Side-chain requirements for a nanobody against a HAD-superfamily hydrolase

A protein surface that mixes charges, small hydrophobic side chains and exposed backbone poses a problem of fit: a binder must cover the nonpolar parts while replacing the hydrogen bonds that polar groups otherwise make with water. The site here is such a surface, formed by helices and loops of a HAD-superfamily hydrolase from Halodesulfurarchaeum. All structures are predicted, and each outcome comes from comparing computed interfaces, with nothing measured.

Target sequence, possibly one domain of the protein: MHVVFDMDGVLLDSQAELGWLDRALDETLQAFDIEPTPERRELLYPPNLRNFEQAAKDLGVPPAELWPVRHRHYVQEKERALKTGQIVPFPDIQQVHTLAQEHPVSIISNSPESIVETFVAVADLDAVVAHWIGRGDDLETIERMKPDPAFYEDLVDRAGPDEYVYVGDTSSDALFAQRTGMDFVHLDRSGGQVSSLAGAIELIRGGN

Starting nanobody: EVQLVESGGGLVQAGGSLRLSCVASGITKLSNAMAWYRQPPGNERDWVATIIREYTDYADSVKGRFTVSRDNAKNTLYLQMNSLEPEDTATYYCWDIRLQIWGQGTLVTVSS

A model of the two together, with the target as the first chain:
């Protein structure tokens, strides 16, 4: 059994402080002389490529020009937030170390892969996690994000066939697990039935 | 229980140097990600420097003057502070980012 974790909202408390995200989106808009507003920030955080292309049209900026600037500021601000401890691993991150003694552990995230790499280092997971996969840098890589199975297929190519269990926190994570055929453990840090890594790991072990 | 203890603070004249130490106990090795913060009198804590393994980064106000380093064999984080200015007067704290544990702090006073 190979256990696969989402990063944001599962291992990394990236919603504890959102000033970094607002800065990244504001800097993106300002690079094109667009006045930042909450509505315009939301346009820069689309669920898919089609929505990003429409957002770019609404802003009057070609998508191929908008995305590299948005990606650069997003990476810069999220990496700074990680490195300064404004966003941190959840306090129970040590449970991943314990689980990794029993099962291979990997990370799949829609965050940029460089951010996943920084998180792995910050959380002391670099000798513990077998593989980490994040989003690429180019506009086209939006289509590869969860719930698309592409990141799962990449993981299987690296690690080989196995029984995979996915731990995620959103409806997009549930759909990703459904599309890939992975067993799904829903971890909801806001107070669901499973709200901690210990609880999630207990379900994984209880499936024995 | 993991504890962080800072030392090396004191009174120094402007232009002087100090080396701060942060010793971690209750763990077998320092976490990859350690940081220094400082709290000027009557103000909030400000980020100073971070080390992640061997990668280092600094606040703009201290770049070129301060150096963060680590000695994993001694479970010790260091902050070398050179060319000190009165604006560097603060209580300095080390912080383990993964464990979210603060030290108790060491006072640095820079006189003009």
């Amino acid at each position: 059994m190979h256990v696969v974790f989402d990063m944001d909202g599962v291992l990394l408390d990236s919603q504890a402080e959102l000033g970094w995200l607002d800065r990244a989106l504001d800097e993106t808009l300002q690079a094109f002389d667009i006045e930042p507003t909450p509505e315009r920030r939301e346009l820069l955080y689309p669920p898919n490529l089609r929505n990003f292309e429409q957002a770019a049209k609404d802003l009057g900026v070609p998508p191929a020009e908008l995305w590299p600037v948005r990606h650069r500021h997003y990476v810069q601000e999220k990496e700074r937030a990680l490195k300064t401890g404004q966003i941190v691993p959840f306090p129970d991150i040590q449970q991943v170390h314990t689980l990794a003694q029993e099962h291979p552990v990997s990370i799949i995230s829609n965050s940029p892969e460089s951010i996943v790499e920084t998180f792995v280092a910050v959380a002391d997971l670099d000798a513990v996690v077998a593989h980490w996969i994040g989003r690429g840098d180019d506009l086209e890589t939006i289509e590869r994000m969860k719930p698309d199975p592409a990141f799962y297929e990449d993981l299987v190519d690296r690690a080989g066939p196995d029984e995979y269990v996915y731990v995620g926190d959103t409806s997009s994570d549930a759909l990703f697990a459904q599309r890939t055929g992975m067993d799904f453990v829903h971890l909801d840090r806001s107070g669901g039935q499973v709200s901690s890594l210990a609880g999630a790991i207990e379900l994984i072990r209880g499936g024995n | 229980e993991v504890q962080l203890v800072e030392s090396g603070g004191g009174l120094v004249q402007a232009g002087g140097s100090l080396r701060l130490s942060c010793v971690a106990s209750g763990i077998t090795k320092l976490s990859n990600a350690m940081a220094w913060y400082r709290q000027p009198p009557g103000n909030e804590r400000d980020w100073v420097a971070t080390i992640i393994r061997e990668y280092t980064d600094y606040a703009d106000s201290v770049k070129g003057r301060f150096t963060v380093s680590r000695d994993n064999a001694k479970n010790t984080l260091y902050l070398q502070m050179n060319s000190l200015e009165p604006e560097d007067t603060a209580t300095y704290y080390c912080w383990d980012i993964r464990l979210q544990i603060w030290g108790q702090g060491t006072l640095v006073t820079v006189s003009s």

Numbering is sequential along each chain, not by an antibody scheme. Every substitution is in the binder, and each variant is made from, and compared with, the running best.

The first variant combines S31T in CDR1 with I97F and R98A in CDR3. S31 only grazes target D124, and I97 lies loosely near target L82, K83, G85 and V122. R98 packs against target I93, A123 and D124, hydrogen-bonds to Q94 and forms a salt bridge with D124. The variant outperforms the start in silico by a wide margin and becomes the running best. T31 now rests on D124, F97 covers target K83, T84, G85 and V122, and A98 keeps A123 while its backbone bonds to Q94. Binder L99 also reaches Q94. Closer packing may outweigh the lost salt bridge, but no single substitution can be credited.

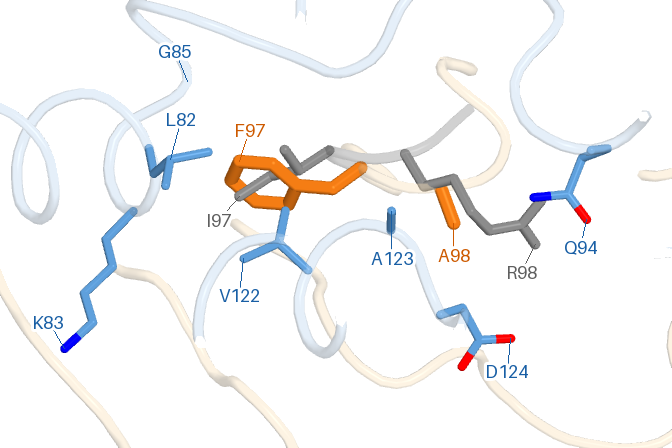
R98A and I97F near target K83, G85, Q94, V122 and D124, with old side chains gray, new ones orange and target residues blue. Dashes in these pictures mark polar contacts in a single prediction; a bond that most other predictions lack is treated as absent in the text.

K29R changes a CDR1 lysine that has no steady target contact. The modelled interface improves, and the substitution is kept. R29 forms a salt bridge with target D124, and binder R53 gains packing on target A121. The longer reach and broader hydrogen-bonding group of arginine probably engage a carboxylate that lysine misses.

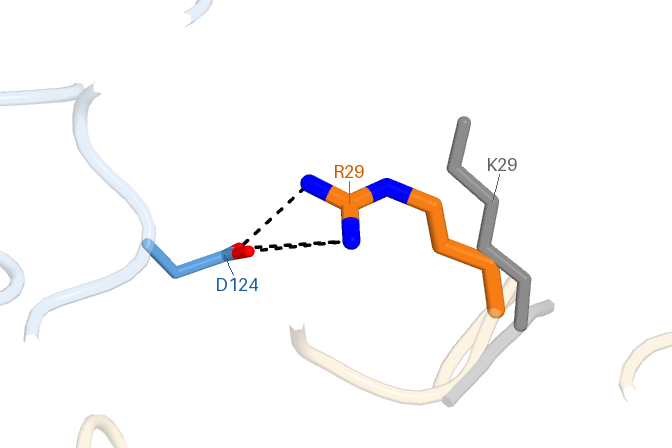
K29R beside target D124.

R53D reverses the charge of a CDR2 residue that lies against target A121 and pairs with D126. This variant scores far below the running best. No reliable pose emerges, but a carboxylate here would give up the salt bridge and probably be repelled by D126.

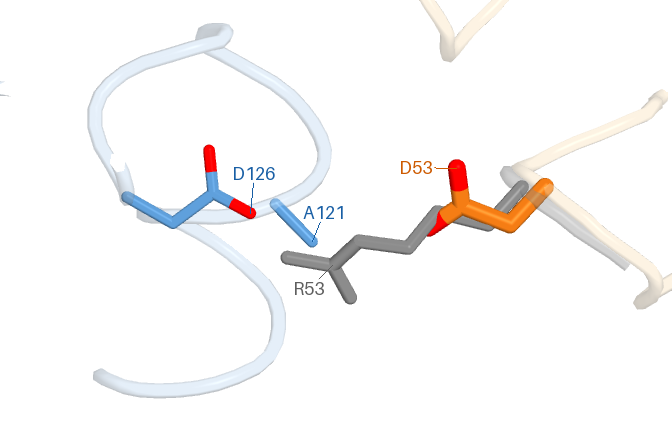
R53D with target A121 and D126.

N32D, A33L and R53A are made together. In CDR1, N32 hydrogen-bonds to target D124, D126 and the A121 backbone, while A33 sits against V122. R53 contacts target A121 and D126. The variant underperforms badly, and its placement is uncertain. Added negative charge, added bulk and the missing arginine are all plausible causes.

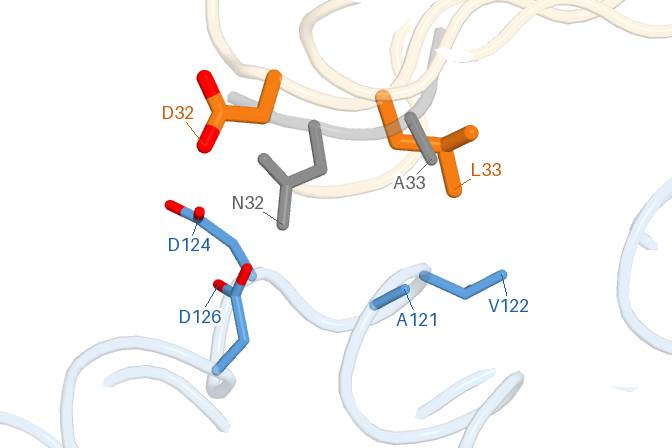
N32D and A33L with target A121, V122, D124 and D126.

D57P replaces a CDR2 aspartate that makes no persistent contact with the target. The modelled interface deteriorates. Proline makes none either, so contacts do not explain the result, though its ring may constrain the backbone unfavorably.

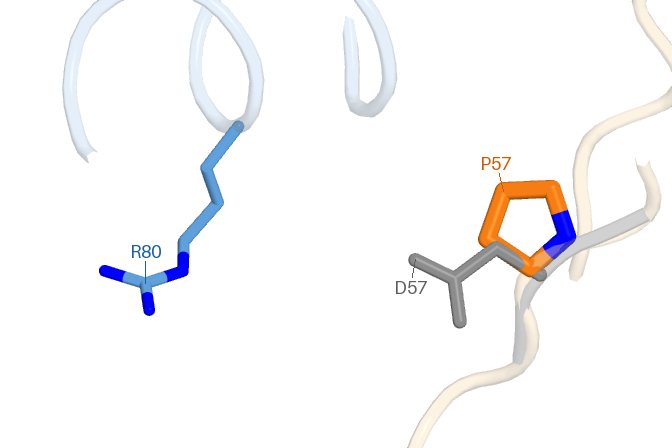
D57P near target R80.

T31I exchanges the threonine resting on target D124 for a larger, wholly nonpolar residue. The result falls far below the running best. I31 has no steady contact, and neighboring N32 loses its backbone hydrogen bond to D124 and its bond to target D126. Isoleucine probably suits this acidic patch poorly and unsettles the loop.

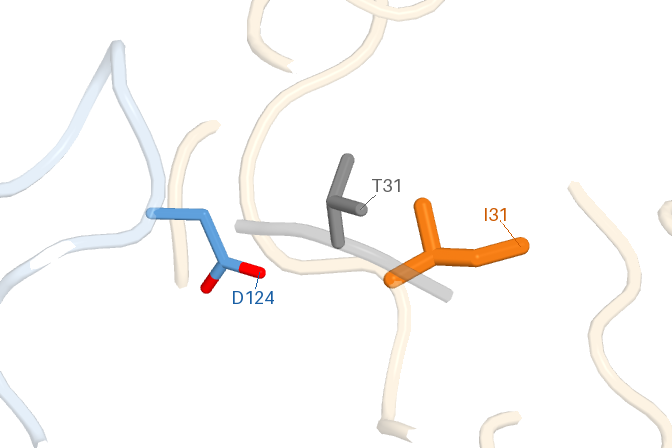
T31I beside target D124.

I52W enlarges a CDR2 side chain that packs against target K83 and V122. In silico, the variant underperforms severely. The prediction settles on no dependable pose, and the indole may simply be too large for the space.

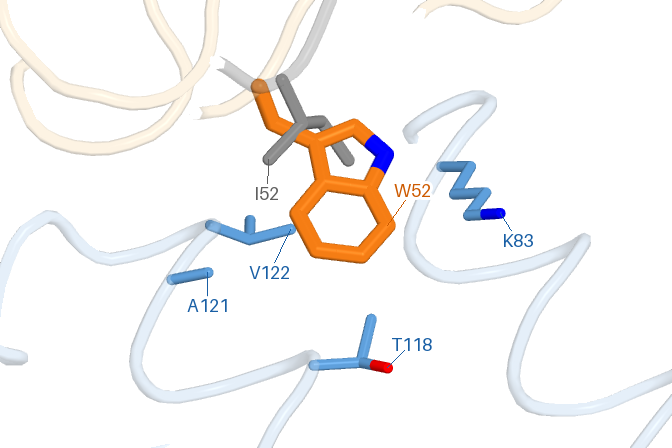
I52W among target K83, T118, A121 and V122.

A33M lengthens the alanine that touches target V122. The modelled interface deteriorates sharply. M33 reaches both V122 and K83, but binder F97 loses its contact with K83. Methionine seems to compete for room that the aromatic ring already uses well.

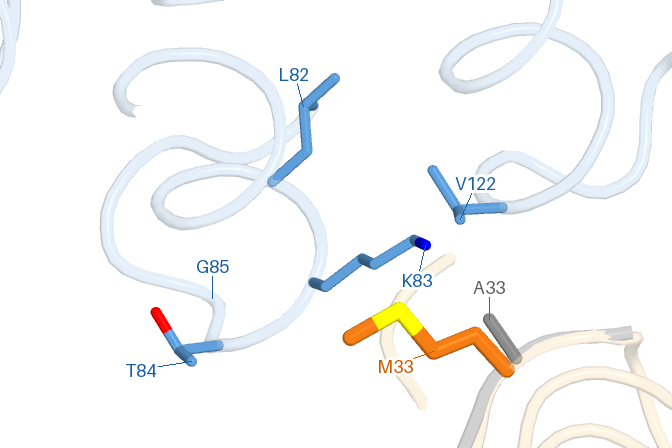
A33M with target L82, K83, T84, G85 and V122.

I52Y puts a phenol in place of the isoleucine lying on target K83 and V122. It scores far below the running best. Y52 hydrogen-bonds to K83 and packs on K83 and A121, but leaves V122. Binder Y55 also loses K83, and Q100 loses a hydrogen bond to the target F90 backbone. As with tryptophan, a large ring appears to fit worse than a compact aliphatic group.

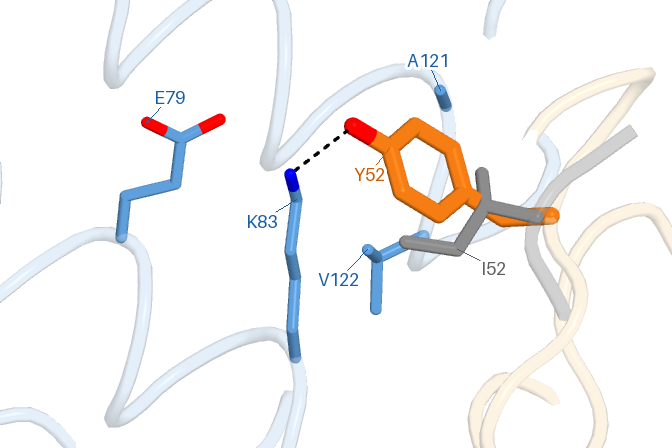
I52Y with target E79, K83, A121 and V122.

Y55D replaces a CDR2 tyrosine that leans on target K83. The variant outperforms the running best and takes its place. D55 has no steady contact itself, but binder D57 now forms a salt bridge with K83. Removing the ring may free the lysine, and extra negative charge nearby may suit it.

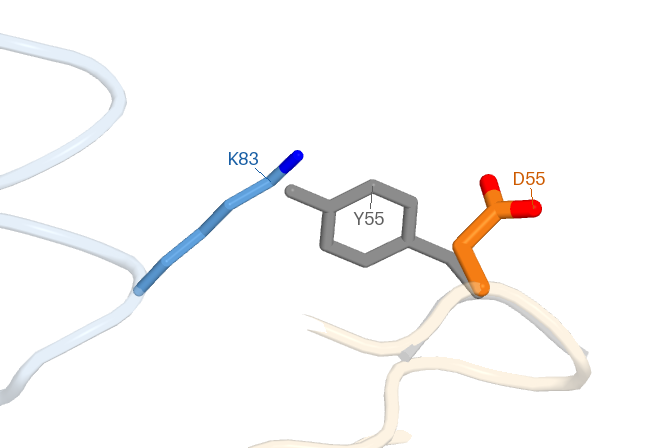
Y55D near target K83.

A33W introduces an indole where the alanine methyl meets target V122. The variant underperforms by a large margin and cannot be placed with confidence. Together with the methionine result, this suggests very little spare room at position 33.

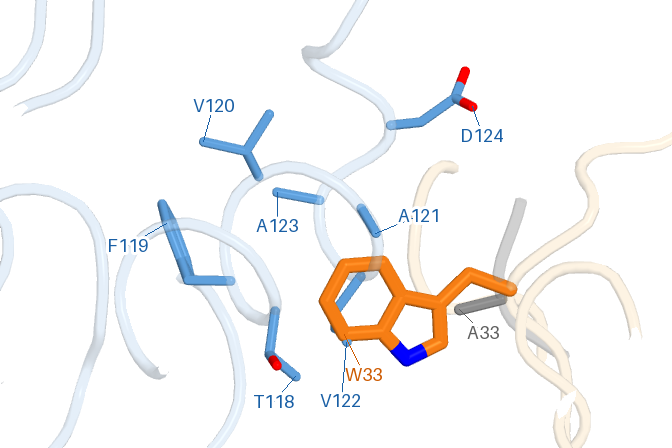
A33W, laid onto the earlier design's pose, with target residues T118 through D124.

A98G removes the methyl group that touches target A123, from a residue whose backbone bonds to Q94. The modelled interface deteriorates greatly. The Q94 bond survives, but the A123 contact goes, as do the R29 salt bridge and the N32 hydrogen bonds involving backbone to target A121 and D124. Lost packing and a more flexible CDR3 may shift the binder enough to disturb CDR1.

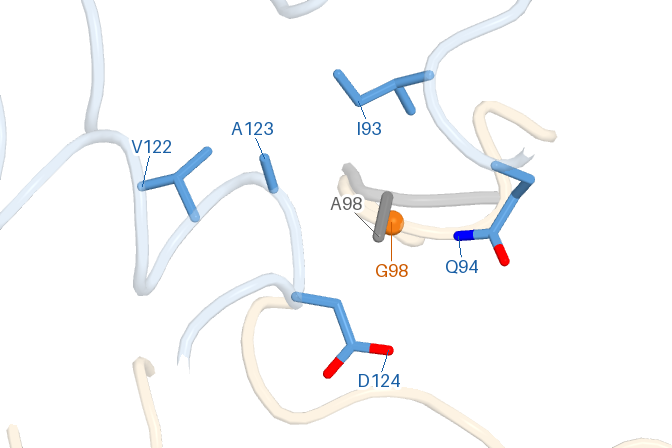
A98G with target I93, Q94, V122, A123 and D124.

R29Y, T31V and T50N arrive together. R29 pairs with target D124, T31 packs against it, and T50 in CDR2 lies on target K83 and bonds to its backbone. The combination scores far below the running best. Y29 contacts target Q94, H97 and D124 without a salt bridge, V31 still touches D124, and N50 keeps only the hydrogen bond. Binder R53 gains a salt bridge with target E117, but binder D96 comes close to the like-charged D124, and N32 and Y37 lose hydrogen bonds. A shifted, less complementary pose is a likely cause, though no one substitution is isolated.

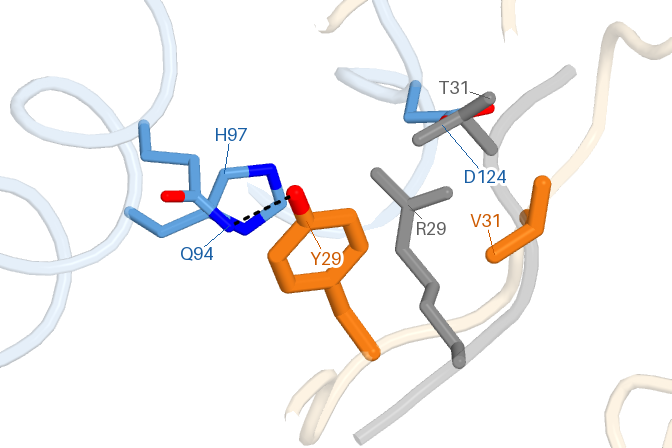
R29Y and T31V with target Q94, H97 and D124, the old binder laid onto the new pose.

Another variant carries R29K, F97L and L99F. Beforehand, R29 pairs with target D124, F97 spans K83, G85 and V122, and L99 rests on Q94. It underperforms the running best. K29 again finds no steady partner, L97 retains only V122, and F99 touches target I93 and Q94, while binder A98 loses its bond to Q94. New packing by binder W95 on target G85 and V88 apparently does not compensate.

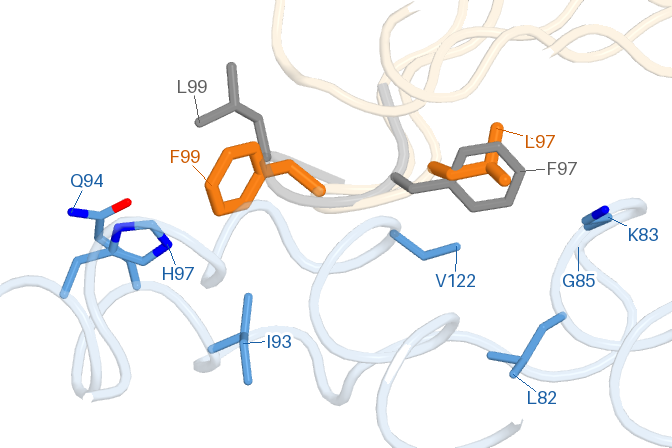
F97L and L99F with target K83, G85, I93, Q94 and V122.

R53G, F97I and A98G shrink side chains that contact, respectively, target A121 and D126, the K83, G85 and V122 patch, and Q94 and A123. The modelled interface is far poorer. G53 and G98 make little or no contact, I97 keeps only V122, and binder N32 loses its bonds to D124 and D126. A98G is costly even alone, so the share of the other substitutions is unknown.

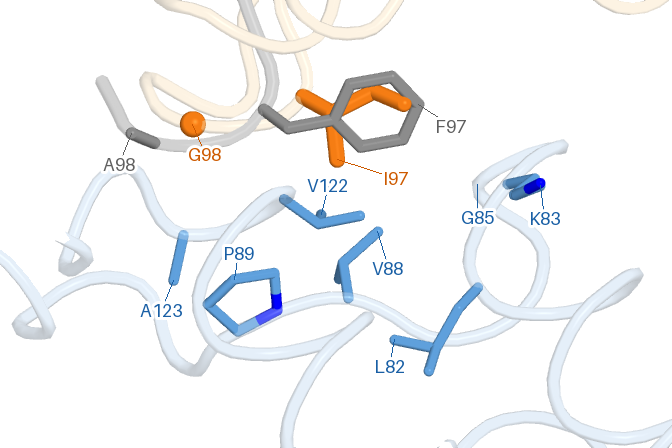
F97I and A98G with target K83, G85, V88, V122 and A123.

N32E, T50I and Q100E alter the hydrogen-bond partners of, respectively, target A121, D124 and D126, the K83 backbone, and the P89 backbone. The variant scores far below the running best, with no trustworthy pose. Each substitution removes a side-chain donor, and E32 would face target aspartates, but their effects cannot be separated.

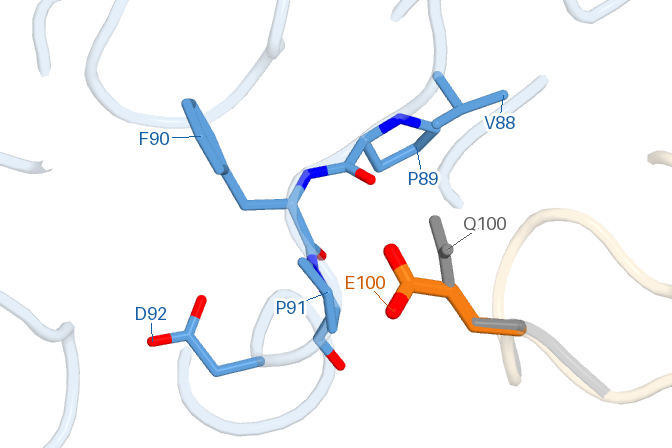
Q100E, laid onto the earlier design's pose, with target residues V88 through D92.

D57H replaces the aspartate now paired with target K83. The variant scores about level with the running best, which is retained. H57 packs against K83 instead. The salt bridge therefore seems replaceable and may not by itself explain the benefit of Y55D.

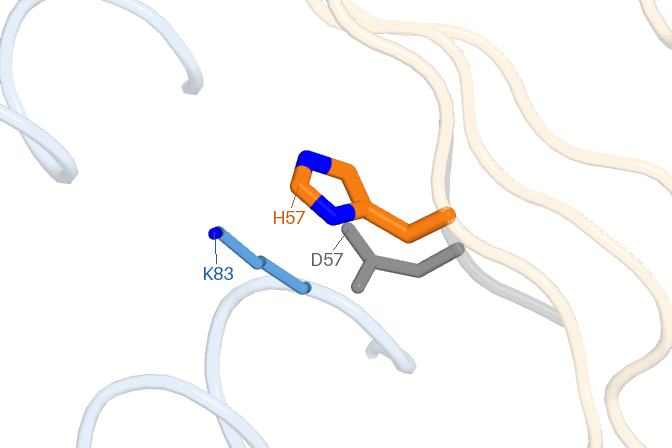
D57H beside target K83.

The best design overall is the Y55D variant, which carries K29R, S31T, Y55D, I97F and R98A. It far outperforms the start in silico, and its interface is predicted with confidence.

Final nanobody: EVQLVESGGGLVQAGGSLRLSCVASGITRLTNAMAWYRQPPGNERDWVATIIREDTDYADSVKGRFTVSRDNAKNTLYLQMNSLEPEDTATYYCWDFALQIWGQGTLVTVSS

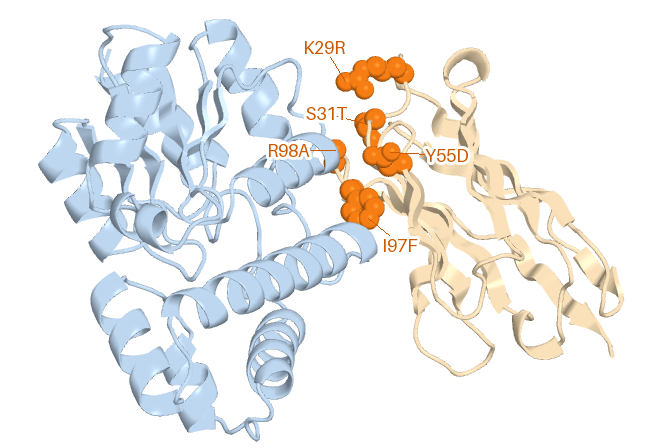
The final complex, with the target pale blue, the binder pale orange and side chains that differ from the start as orange spheres.

The predictions favor meeting target D124 and D126 with positive charge and hydrogen-bond donors: arginine at binder positions 29 and 53, asparagine at 32 and a small polar threonine at 31. Around target K83, G85 and V122 they favor closely fitted packing, with alanine at 33, isoleucine at 52 and phenylalanine at 97, although the last is never varied alone. Alanine at 98 supplies a methyl for target A123. Binder Y37, T50 and Q100 bond to exposed target backbone, while W47 and L99 cover target T84 and Q94. Near K83, aspartate is preferred to tyrosine at 55, and aspartate or histidine serves at 57.

The predictions disfavor bulk at 33, large rings at 52, isoleucine at 31, proline at 57, glycine at 98 and negative charge facing the target aspartates. An added contact is of little predicted value here when it displaces neighbors that already fit.